The target was the C-terminal domain of an Activator of Hsp90 ATPase homologue 1/2-like protein from Bacteroidota. Its site was a surface of beta strands and neighboring loops, with greasy, polar and charged side chains side by side. The binder was a nanobody, and residues are numbered sequentially along each chain, not by an antibody scheme. Every structure and outcome here was predicted by modelling the two proteins together, and none was measured.

Target sequence: MKRSIRYEKTYPHPPEKLWKLIADSKILSEWLMPNDLLPVVGHKFTFKTKPGPGFDGIVYCVVLEVVVNEKLVYSWTGGPIKNSMVSWTLTALNGETHLLFEHTGFEGLAPVAISFLLGRGWKKNIYKLFDQRLKLIR

Starting nanobody: QVQLAESGGGLVQPGGSLRLSCSASGGDDSFAYMGWYRQAPGKQRELVASIFSISPRYTNYADSVKGRFTISRDNVEKRVYLEMNNLKPEDTAVYYCNAIYAPDEYWGQGTQVTVSS

Predicted structure:
């Protein structure tokens, strides 16, 4: 049993603003989770959140790819999720930015079940909350 | 417990080639991240190349080695390779194999690469 999460949306903002939402540790902590992300390939960082059964509340990540204002990829391991990958792709289009978001590598019953919960959180941010947050970023 | 062993280092002339090998024992099928780092005397260790082998597979390279170095992985034997072509004196360093099986990180003992006339 395998699953991947994929969302796309175009925003009326330059890619530099979207980059801040996804790659600035302080801004990222406001909408996702407390973290120590640096957009440097090989950088190891964590997200920290509430613990639960089988989950110590820590997501372990390694930055895999960085192209400033265009691409950010990191691994995602936590609880039953042994290995997965988050990918943010930004494409500039005539003063707008197209976002492609992917979270891949969910395999097995428990990881696939969790992927539906994670997918709802990603969807809410991408399709609803980012619009408002982008207006507040300088 | 994961253990890493490197081989393939040595002395080579500028323009030459070397192939580094790293084997991992004790990892499992979810053991996805492996990389090569290098450290020259008096300098900080830097990432050379990395491979993330779950779908989709990702490879990445330091700018200084793009087009000259290739990272690859043996699907069967849990080995990672670094093919180094057109070697330059500035590539002289100890090369370390790295693997991450969260929360743990593993390093090999290093293999010396020397590029000299």
């Amino acid at each position: 049993m395998k699953r991947s999460i994929r969302y796309e949306k175009t925003y009326p903002h330059p890619p530099e603003k979207l980059w801040k939402l996804i790659a600035d540790s302080k801004i990222l902590s406001e909408w996702l989770m407390p973290n120590d992300l640096l957009p440097v390939v090989g950088h190891k960082f964590t997200f920290k959140t509430k613990p639960g059964p089988g989950f110590d509340g820590i997501v372990y990540c390694v930055v895999l790819e960085v192209v400033v204002n265009e691409k950010l990829v990191y691994s995602w391991t936590g609880g039953p999720i042994k290995n997965s990958m988050v990918s943010w792709t930004l494409t500039a289009l005539n003063g707008e930015t197209h976002l492609l978001f992917e979270h891949t590598g969910f395999e097995g019953l428990a990881p696939v079940a969790i992927s539906f919960l994670l997918g709802r959180g990603w969807k809410k941010n991408i399709y609803k909350l980012f619009d408002q947050r982008l207006k507040l970023i300088r | 417990q994961v253990q890493l062993a490197e081989s393939g280092g040595g002395l080579v002339q500028p323009g030459g080639s070397l192939r580094l090998s790293c084997s991992a024992s004790g990892g499992d099928d979810s053991f996805a991240y492996m990389g090569w780092y290098r450290q020259a005397p008096g300098k900080q260790r830097e990432l050379v190349a990395s491979i993330f082998s779950i779908s989709p597979r990702y490879t990445n390279y330091a700018d200084s080695v793009k087009g000259r170095f290739t990272i690859s992985r043996d699907n069967v034997e849990k080995r990672v390779y670094l093919e180094m072509n057109n070697l330059k004196p500035e590539d002289t360093a100890v090369y370390y194999c790295n693997a991450i099986y969260a929360p743990d990180e593993y390093w090999g003992q290093g293999t010396q690469v020397t590029v000299s006339s």

Each trial made one or more swaps in the template, the best design so far. The starting nanobody had no reliable modelled position on the target, so its contacts were unknown.

The first trial put alanine in place of Phe52 and leucine in place of Ile54, both in the binder's CDR2 loop, and asparagine in place of Glu105 in CDR3. Computationally, this binder compared unfavorably with the template. It too lacked a settled position, so no contacts explained the result.

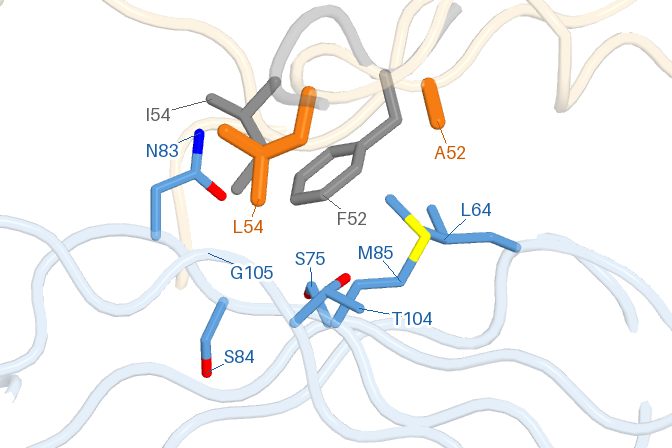
Leucine at binder position 54 and alanine at 52 near target Leu64, Asn83 and Met85, with old side chains gray, new ones orange and target residues blue. Here and below, any dashes link polar atoms that lie close in one sampled model; the text counts only contacts that most of the models share.

Next came histidine in place of Pro103 in CDR3. With this swap, the predicted association seemed to deteriorate. Losing proline can loosen a loop, but no dependable complex was available to support that idea.

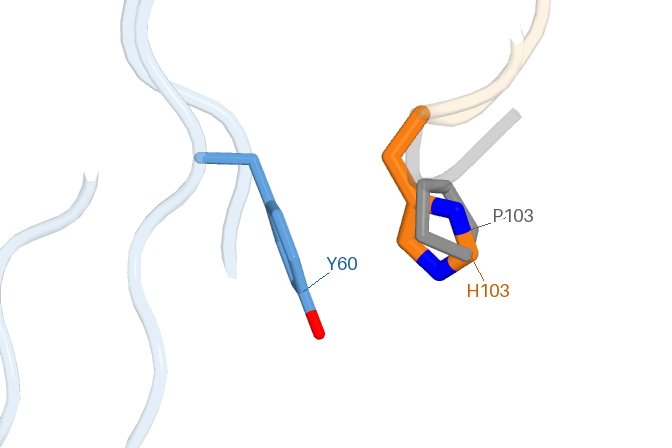
Histidine in place of binder Pro103, with target Tyr60.

The third trial combined arginine in place of Tyr58 in CDR2 with isoleucine in place of Ala102 and tyrosine in place of Glu105 in CDR3. The computed verdict was unfavorable. The binder's placement stayed uncertain, and no single swap could be blamed.

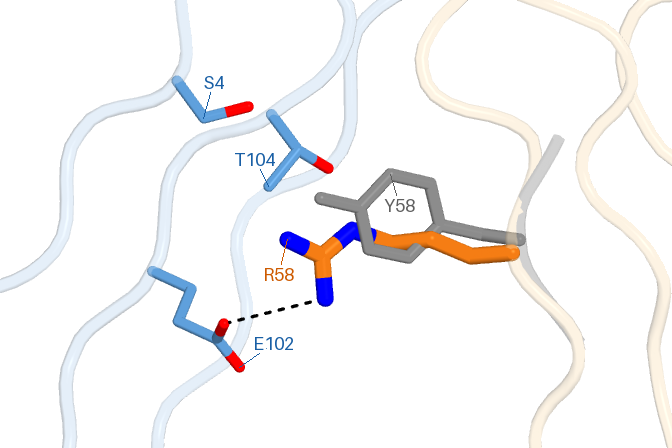
Arginine in place of binder Tyr58 near target Ser4, Glu102 and Thr104, with the old binder laid onto the new pose.

Serine in place of Ile54 followed, exchanging a greasy CDR2 side chain for a small polar one. The binder ended up stronger in the prediction and became the template. It now had a defined position, although Ser54 made no consistent contact with the target. Perhaps isoleucine had obstructed docking or favored an unhelpful loop shape.

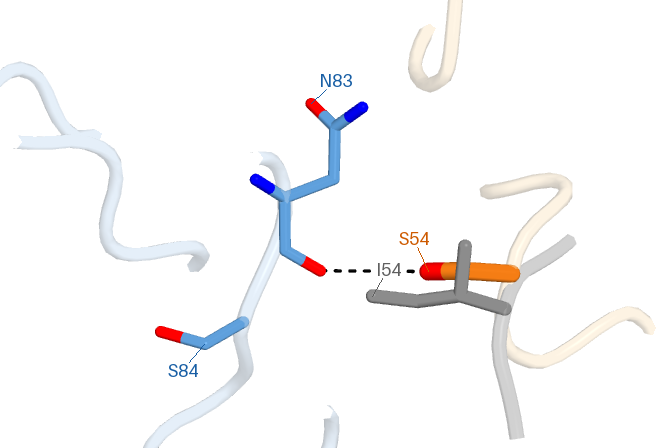
Serine in place of binder Ile54, with target Asn83 and Ser84.

The next trial put phenylalanine in place of Tyr58, glutamine in place of Asn98 and tryptophan in place of Pro103. Tyr58 had rested on the target's Glu65, Val73 and Met85, Asn98 had grazed Lys44, and Pro103 had lain against Tyr60. The predicted verdict was a large loss. The model could no longer place the binder reliably. Tryptophan's bulk was a plausible cause, though it was not tested separately.

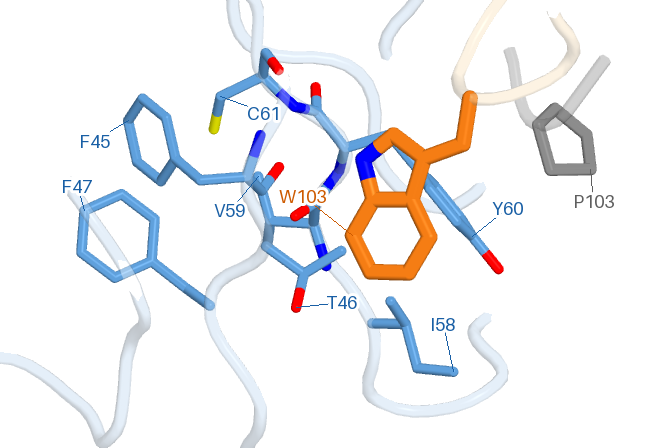
Tryptophan in place of binder Pro103 near target Phe47, Ile58 and Tyr60, with the variant laid onto the earlier design's pose.

Then came valine in place of Ala32 in CDR1, asparagine in place of Ser54 and isoleucine in place of Tyr58. Ala32 had touched target Asn83, Ser54 had no regular partner, and Tyr58 had covered Glu65, Val73 and Met85. Together the swaps left a weaker predicted binder. Its position was uncertain, so contacts offered no explanation.

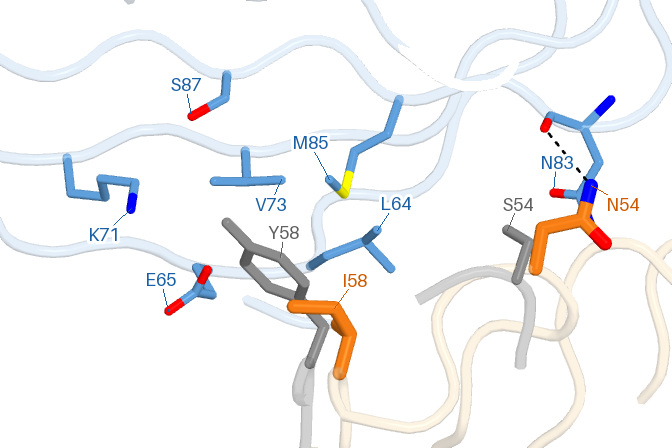
Isoleucine at binder position 58 and asparagine at 54, with target Glu65, Val73, Asn83 and Met85.

Another trial used leucine in place of Tyr33, leucine in place of Phe52 and phenylalanine in place of Ala102. On the target, Tyr33 had met Val62 and Leu64; Phe52 had spanned Leu64, Ser75, Asn83 and Met85; and Ala102 had touched Tyr60 and Thr77. Computationally, this binder compared very unfavorably with the template. No clear docking remained, possibly because removing two rings and adding one elsewhere reshaped too much of its surface.

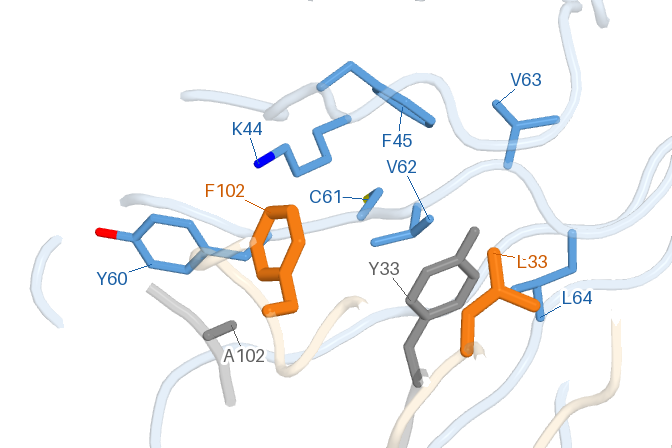
Phenylalanine at binder position 102 and leucine at 33, with target Tyr60, Val62 and Leu64.

Valine in place of Ala32, the residue against target Asn83, was then tried alone. The modelled association seemed to deteriorate. Valine still touched Asn83 and found no new partner, suggesting that its extra carbons had nothing useful to cover in this template.

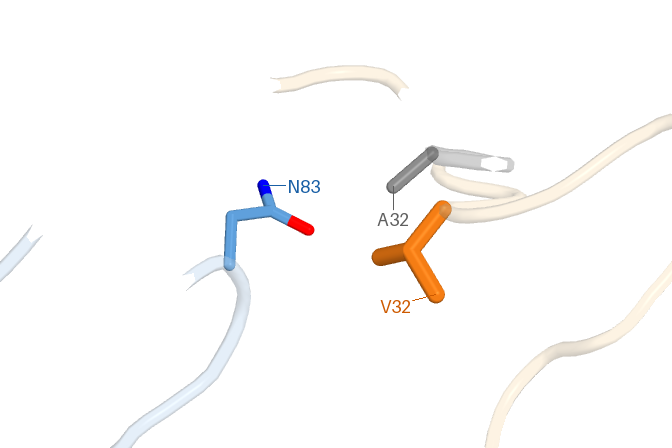
Valine in place of binder Ala32, with target Asn83.

Tryptophan in place of Tyr33 enlarged the CDR1 ring that lay on target Val62 and Leu64. Here the predicted verdict was unfavorable. The binder lost its defined position, perhaps because the double ring did not fit where tyrosine had.

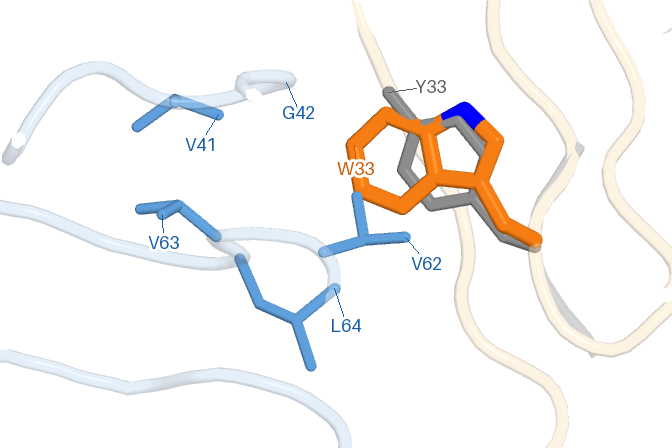
Tryptophan in place of binder Tyr33, with target Val41, Val62 and Leu64.

The following trial put arginine in place of Ser50, tyrosine in place of Ser55 and tryptophan in place of Glu105. Neither CDR2 serine had a lasting contact, while Glu105 had packed against target Lys44 and formed a salt bridge with it. The binder ended up far weaker in the prediction, with no trustworthy placement. Losing the charge pair may have hurt, but so may crowding from three large side chains.

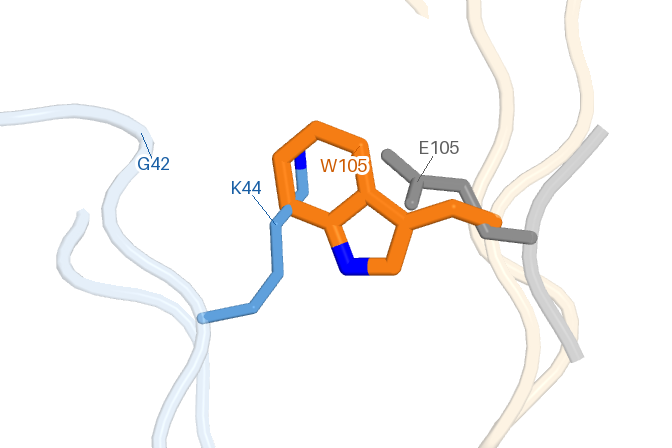
Tryptophan in place of binder Glu105 near target Gly42 and Lys44, with the variant laid onto the earlier design's pose.

Isoleucine in place of Ala32 put a larger branched residue at the spot facing target Asn83. The computed verdict was a large loss, and the complex became ill defined. Since valine had cost less, room at this position appeared limited in this template.

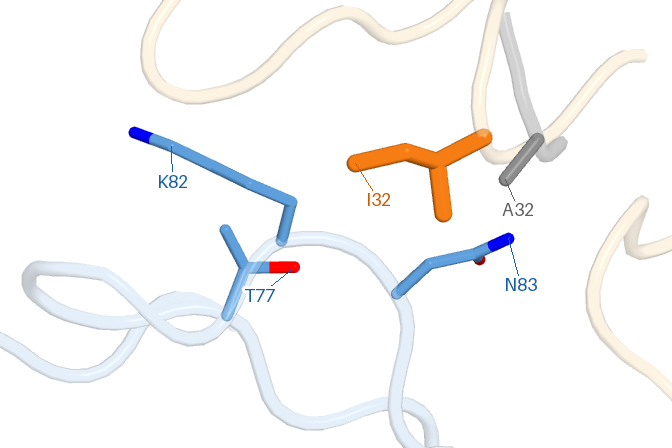
Isoleucine in place of binder Ala32, with target Thr77, Lys82 and Asn83.

Histidine in place of Ser54 changed a residue with no consistent target partner. It left an about equally good binder in the model, and the template was kept. His54 packed against target Met85 and Thr104 and hydrogen bonded to both the backbone and side chain of Thr104, while binder Phe52 picked up target Ser84. Added contacts need not bring a gain: these hydrogen bonds may merely have replaced bonds to water.

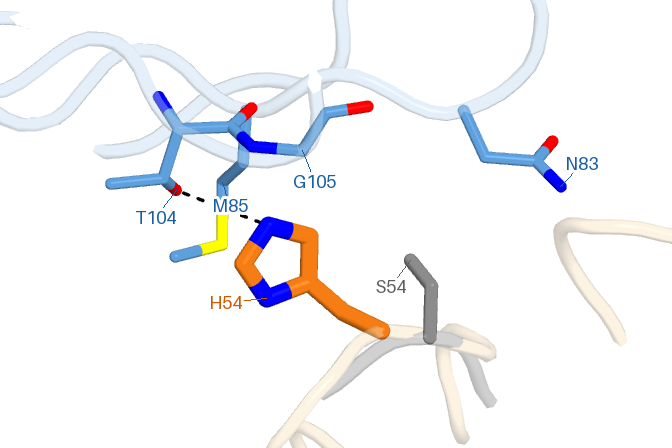
Histidine in place of binder Ser54, with target Asn83, Met85 and Thr104.

The next trial combined alanine in place of Phe52, asparagine in place of Ser54 and isoleucine in place of Tyr58. Phe52 had covered target Leu64, Ser75, Asn83 and Met85, Ser54 had held nothing steadily, and Tyr58 had lain on Glu65, Val73 and Met85. Computationally, this binder compared very favorably with the template, and all three swaps were carried forward.

Ala52 kept only Leu64, Ile58 kept Glu65 and Val73, and Asn54 had no steady contact. Elsewhere, binder Tyr33 gained target Val41 and Gly42, and binder Ile100 gained Val62. The binder also gave up the packing of Ala32 on Asn83 and of Ala102 on Thr77, along with a hydrogen bond from its Tyr37 to Lys44. Trimming two aromatic rings may have let it settle differently over the greasy patch around Val62.

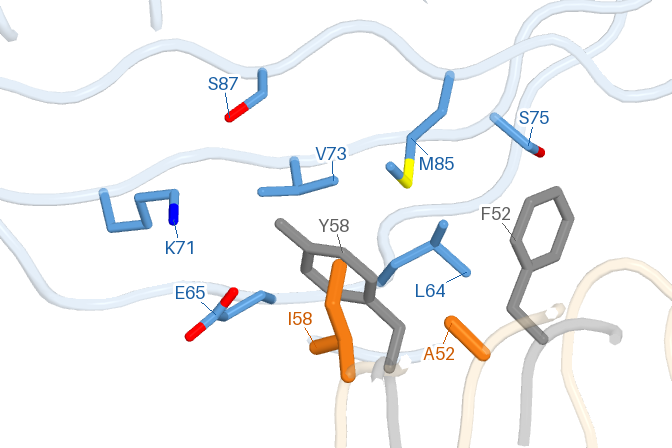
Isoleucine at binder position 58 and alanine at 52, with target Leu64, Glu65, Val73 and Met85.

Asparagine in place of Tyr33 then changed a residue touching target Val41, Gly42, Val62 and Leu64. The predicted association seemed to deteriorate sharply, and the docking became unreliable. A short polar amide probably could not cover this nonpolar surface. With tryptophan also faring poorly earlier, the position seemed to need a ring of about tyrosine's size.

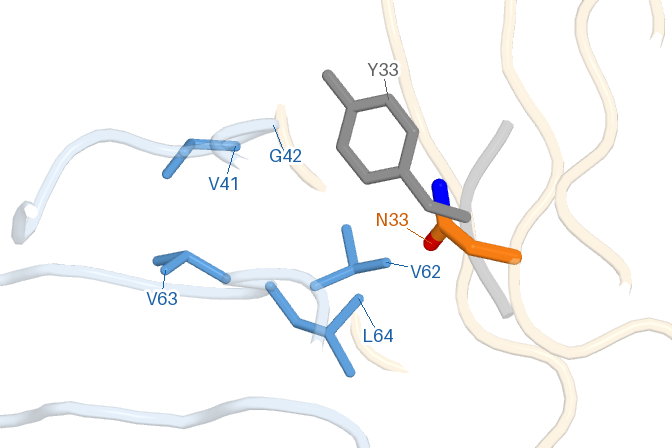
Asparagine in place of binder Tyr33, with target Val41, Gly42, Val62 and Leu64.

Leucine in place of Ile100 moved the branch point of a CDR3 side chain lying on target Lys44 and Val62. The computed verdict was strongly unfavorable, with no settled complex. The two residues are equally large and similarly greasy, so shape probably mattered, either for packing or for supporting the loop.

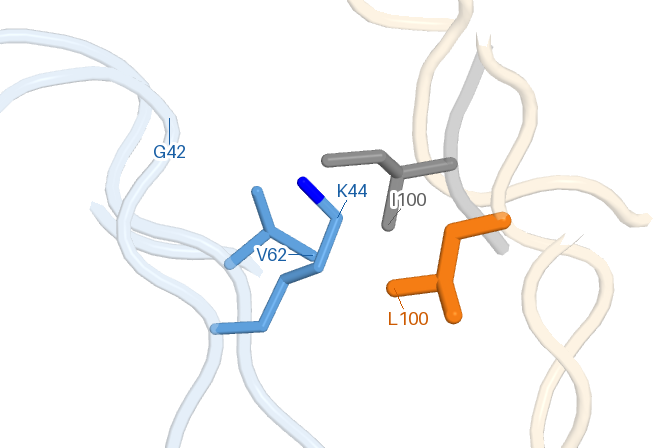
Leucine in place of binder Ile100, with target Gly42, Lys44 and Val62.

Valine in place of Ala32 was tried again, now that the alanine only brushed target Val62, Leu64, Ser75 and Asn83. The binder ended up stronger in the prediction and became the template. Val32 packed on Val62. Binder Asn54 gained Met85, Ile58 gained Leu64 and Ala102 regained Thr77, while Tyr33 lost Val41.

Valine had previously met polar Asn83, but now had a greasy partner, which plausibly explains the reversal. This design also differed from the sixth trial's weaker predicted binder only by having alanine at position 52. That comparison showed Ala52 to be important in this combination, although it had not rescued the first trial's variant.

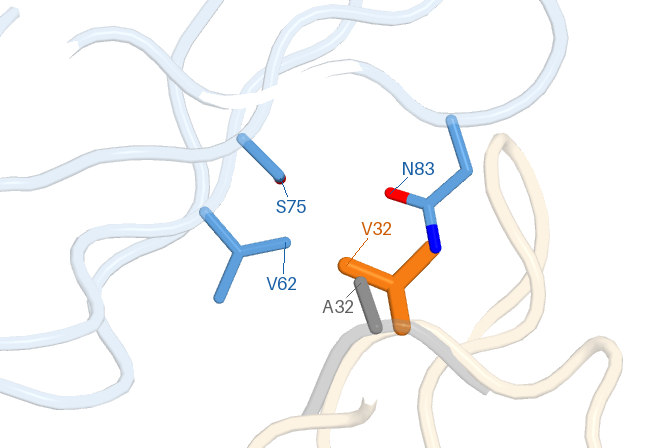
Valine in place of binder Ala32, with target Val62, Ser75 and Asn83.

Glycine in place of Phe31, serine in place of Ile58 and arginine in place of Pro103 came next. Phe31, in CDR1, had only skimmed target Asn83, Ile58 had packed on Leu64, Glu65 and Val73, and Pro103 had sat against Tyr60. The predicted verdict was a large loss, and the binder's position became uncertain. Lost nonpolar packing and looser loops could both have contributed.

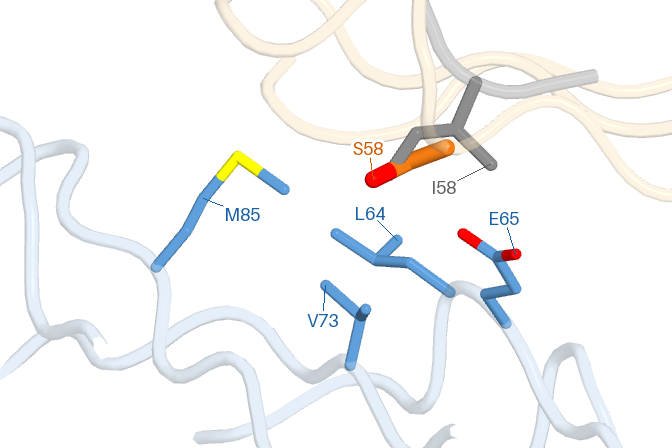
Serine in place of binder Ile58, with target Leu64, Glu65, Val73 and Met85.

Phenylalanine in place of Ile58 put a ring where the branched side chain had touched target Leu64, Glu65 and Val73. It left a far weaker predicted binder. Phe58 kept Glu65 and reached Met85 but lost Leu64 and Val73, and a new hydrogen bond from binder Asn54 to target Asn83 did not compensate. The flat ring apparently fitted those two aliphatic residues less well than isoleucine did.

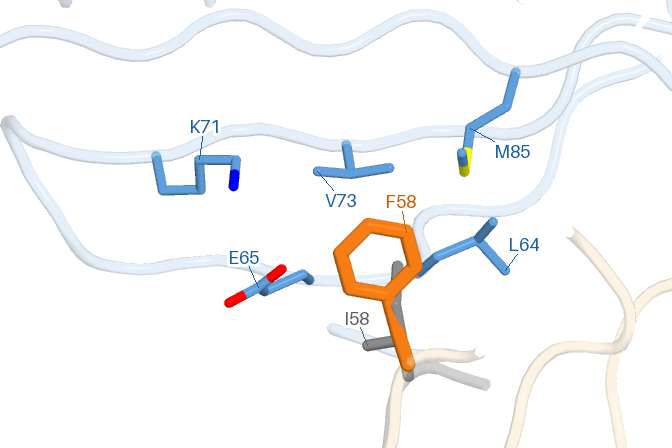
Phenylalanine in place of binder Ile58, with target Leu64, Glu65, Val73 and Met85.

The best design overall carried valine in place of Ala32, alanine in place of Phe52, asparagine in place of Ile54 and isoleucine in place of Tyr58. It was predicted to bind far better than the starting nanobody, with a confidently modelled interface.

Final nanobody: QVQLAESGGGLVQPGGSLRLSCSASGGDDSFVYMGWYRQAPGKQRELVASIASNSPRITNYADSVKGRFTISRDNVEKRVYLEMNNLKPEDTAVYYCNAIYAPDEYWGQGTQVTVSS

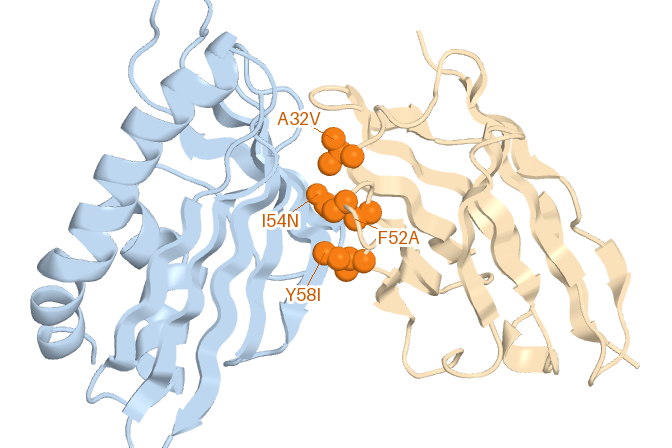
The whole final complex, with the target pale blue, the binder pale orange and side chains that differ from the start as orange spheres.

The predictions favored a binder that covered the target's Val62, Leu64 and Val73 with closely fitted nonpolar side chains. On the binder, that meant tyrosine at 33, isoleucine at 58 and 100, a small alanine at 52 and, once CDR2 had been trimmed, valine at 32. Position 54 suited a polar residue, with serine, histidine and asparagine all accommodated.

Around this core, the favored model paired binder Glu105 with target Lys44 in a salt bridge, and set Pro103 on Tyr60 and Ala102 on Thr77. Binder Ser53 hydrogen bonded to target Asn83. In the framework, Leu47 and Asn60 packed on target Val41, and Asn60 also hydrogen bonded to the backbone of Leu64. These contacts seemed worth keeping, though none was tested by a single swap in a well-placed template.

The predictions argued against tryptophan or asparagine at binder position 33, leucine at 100, isoleucine at 32 and, in the trimmed CDR2, phenylalanine at 58. Overall, they favored matching shape over adding bulk or hydrogen bonds, with each side chain judged alongside its neighbors.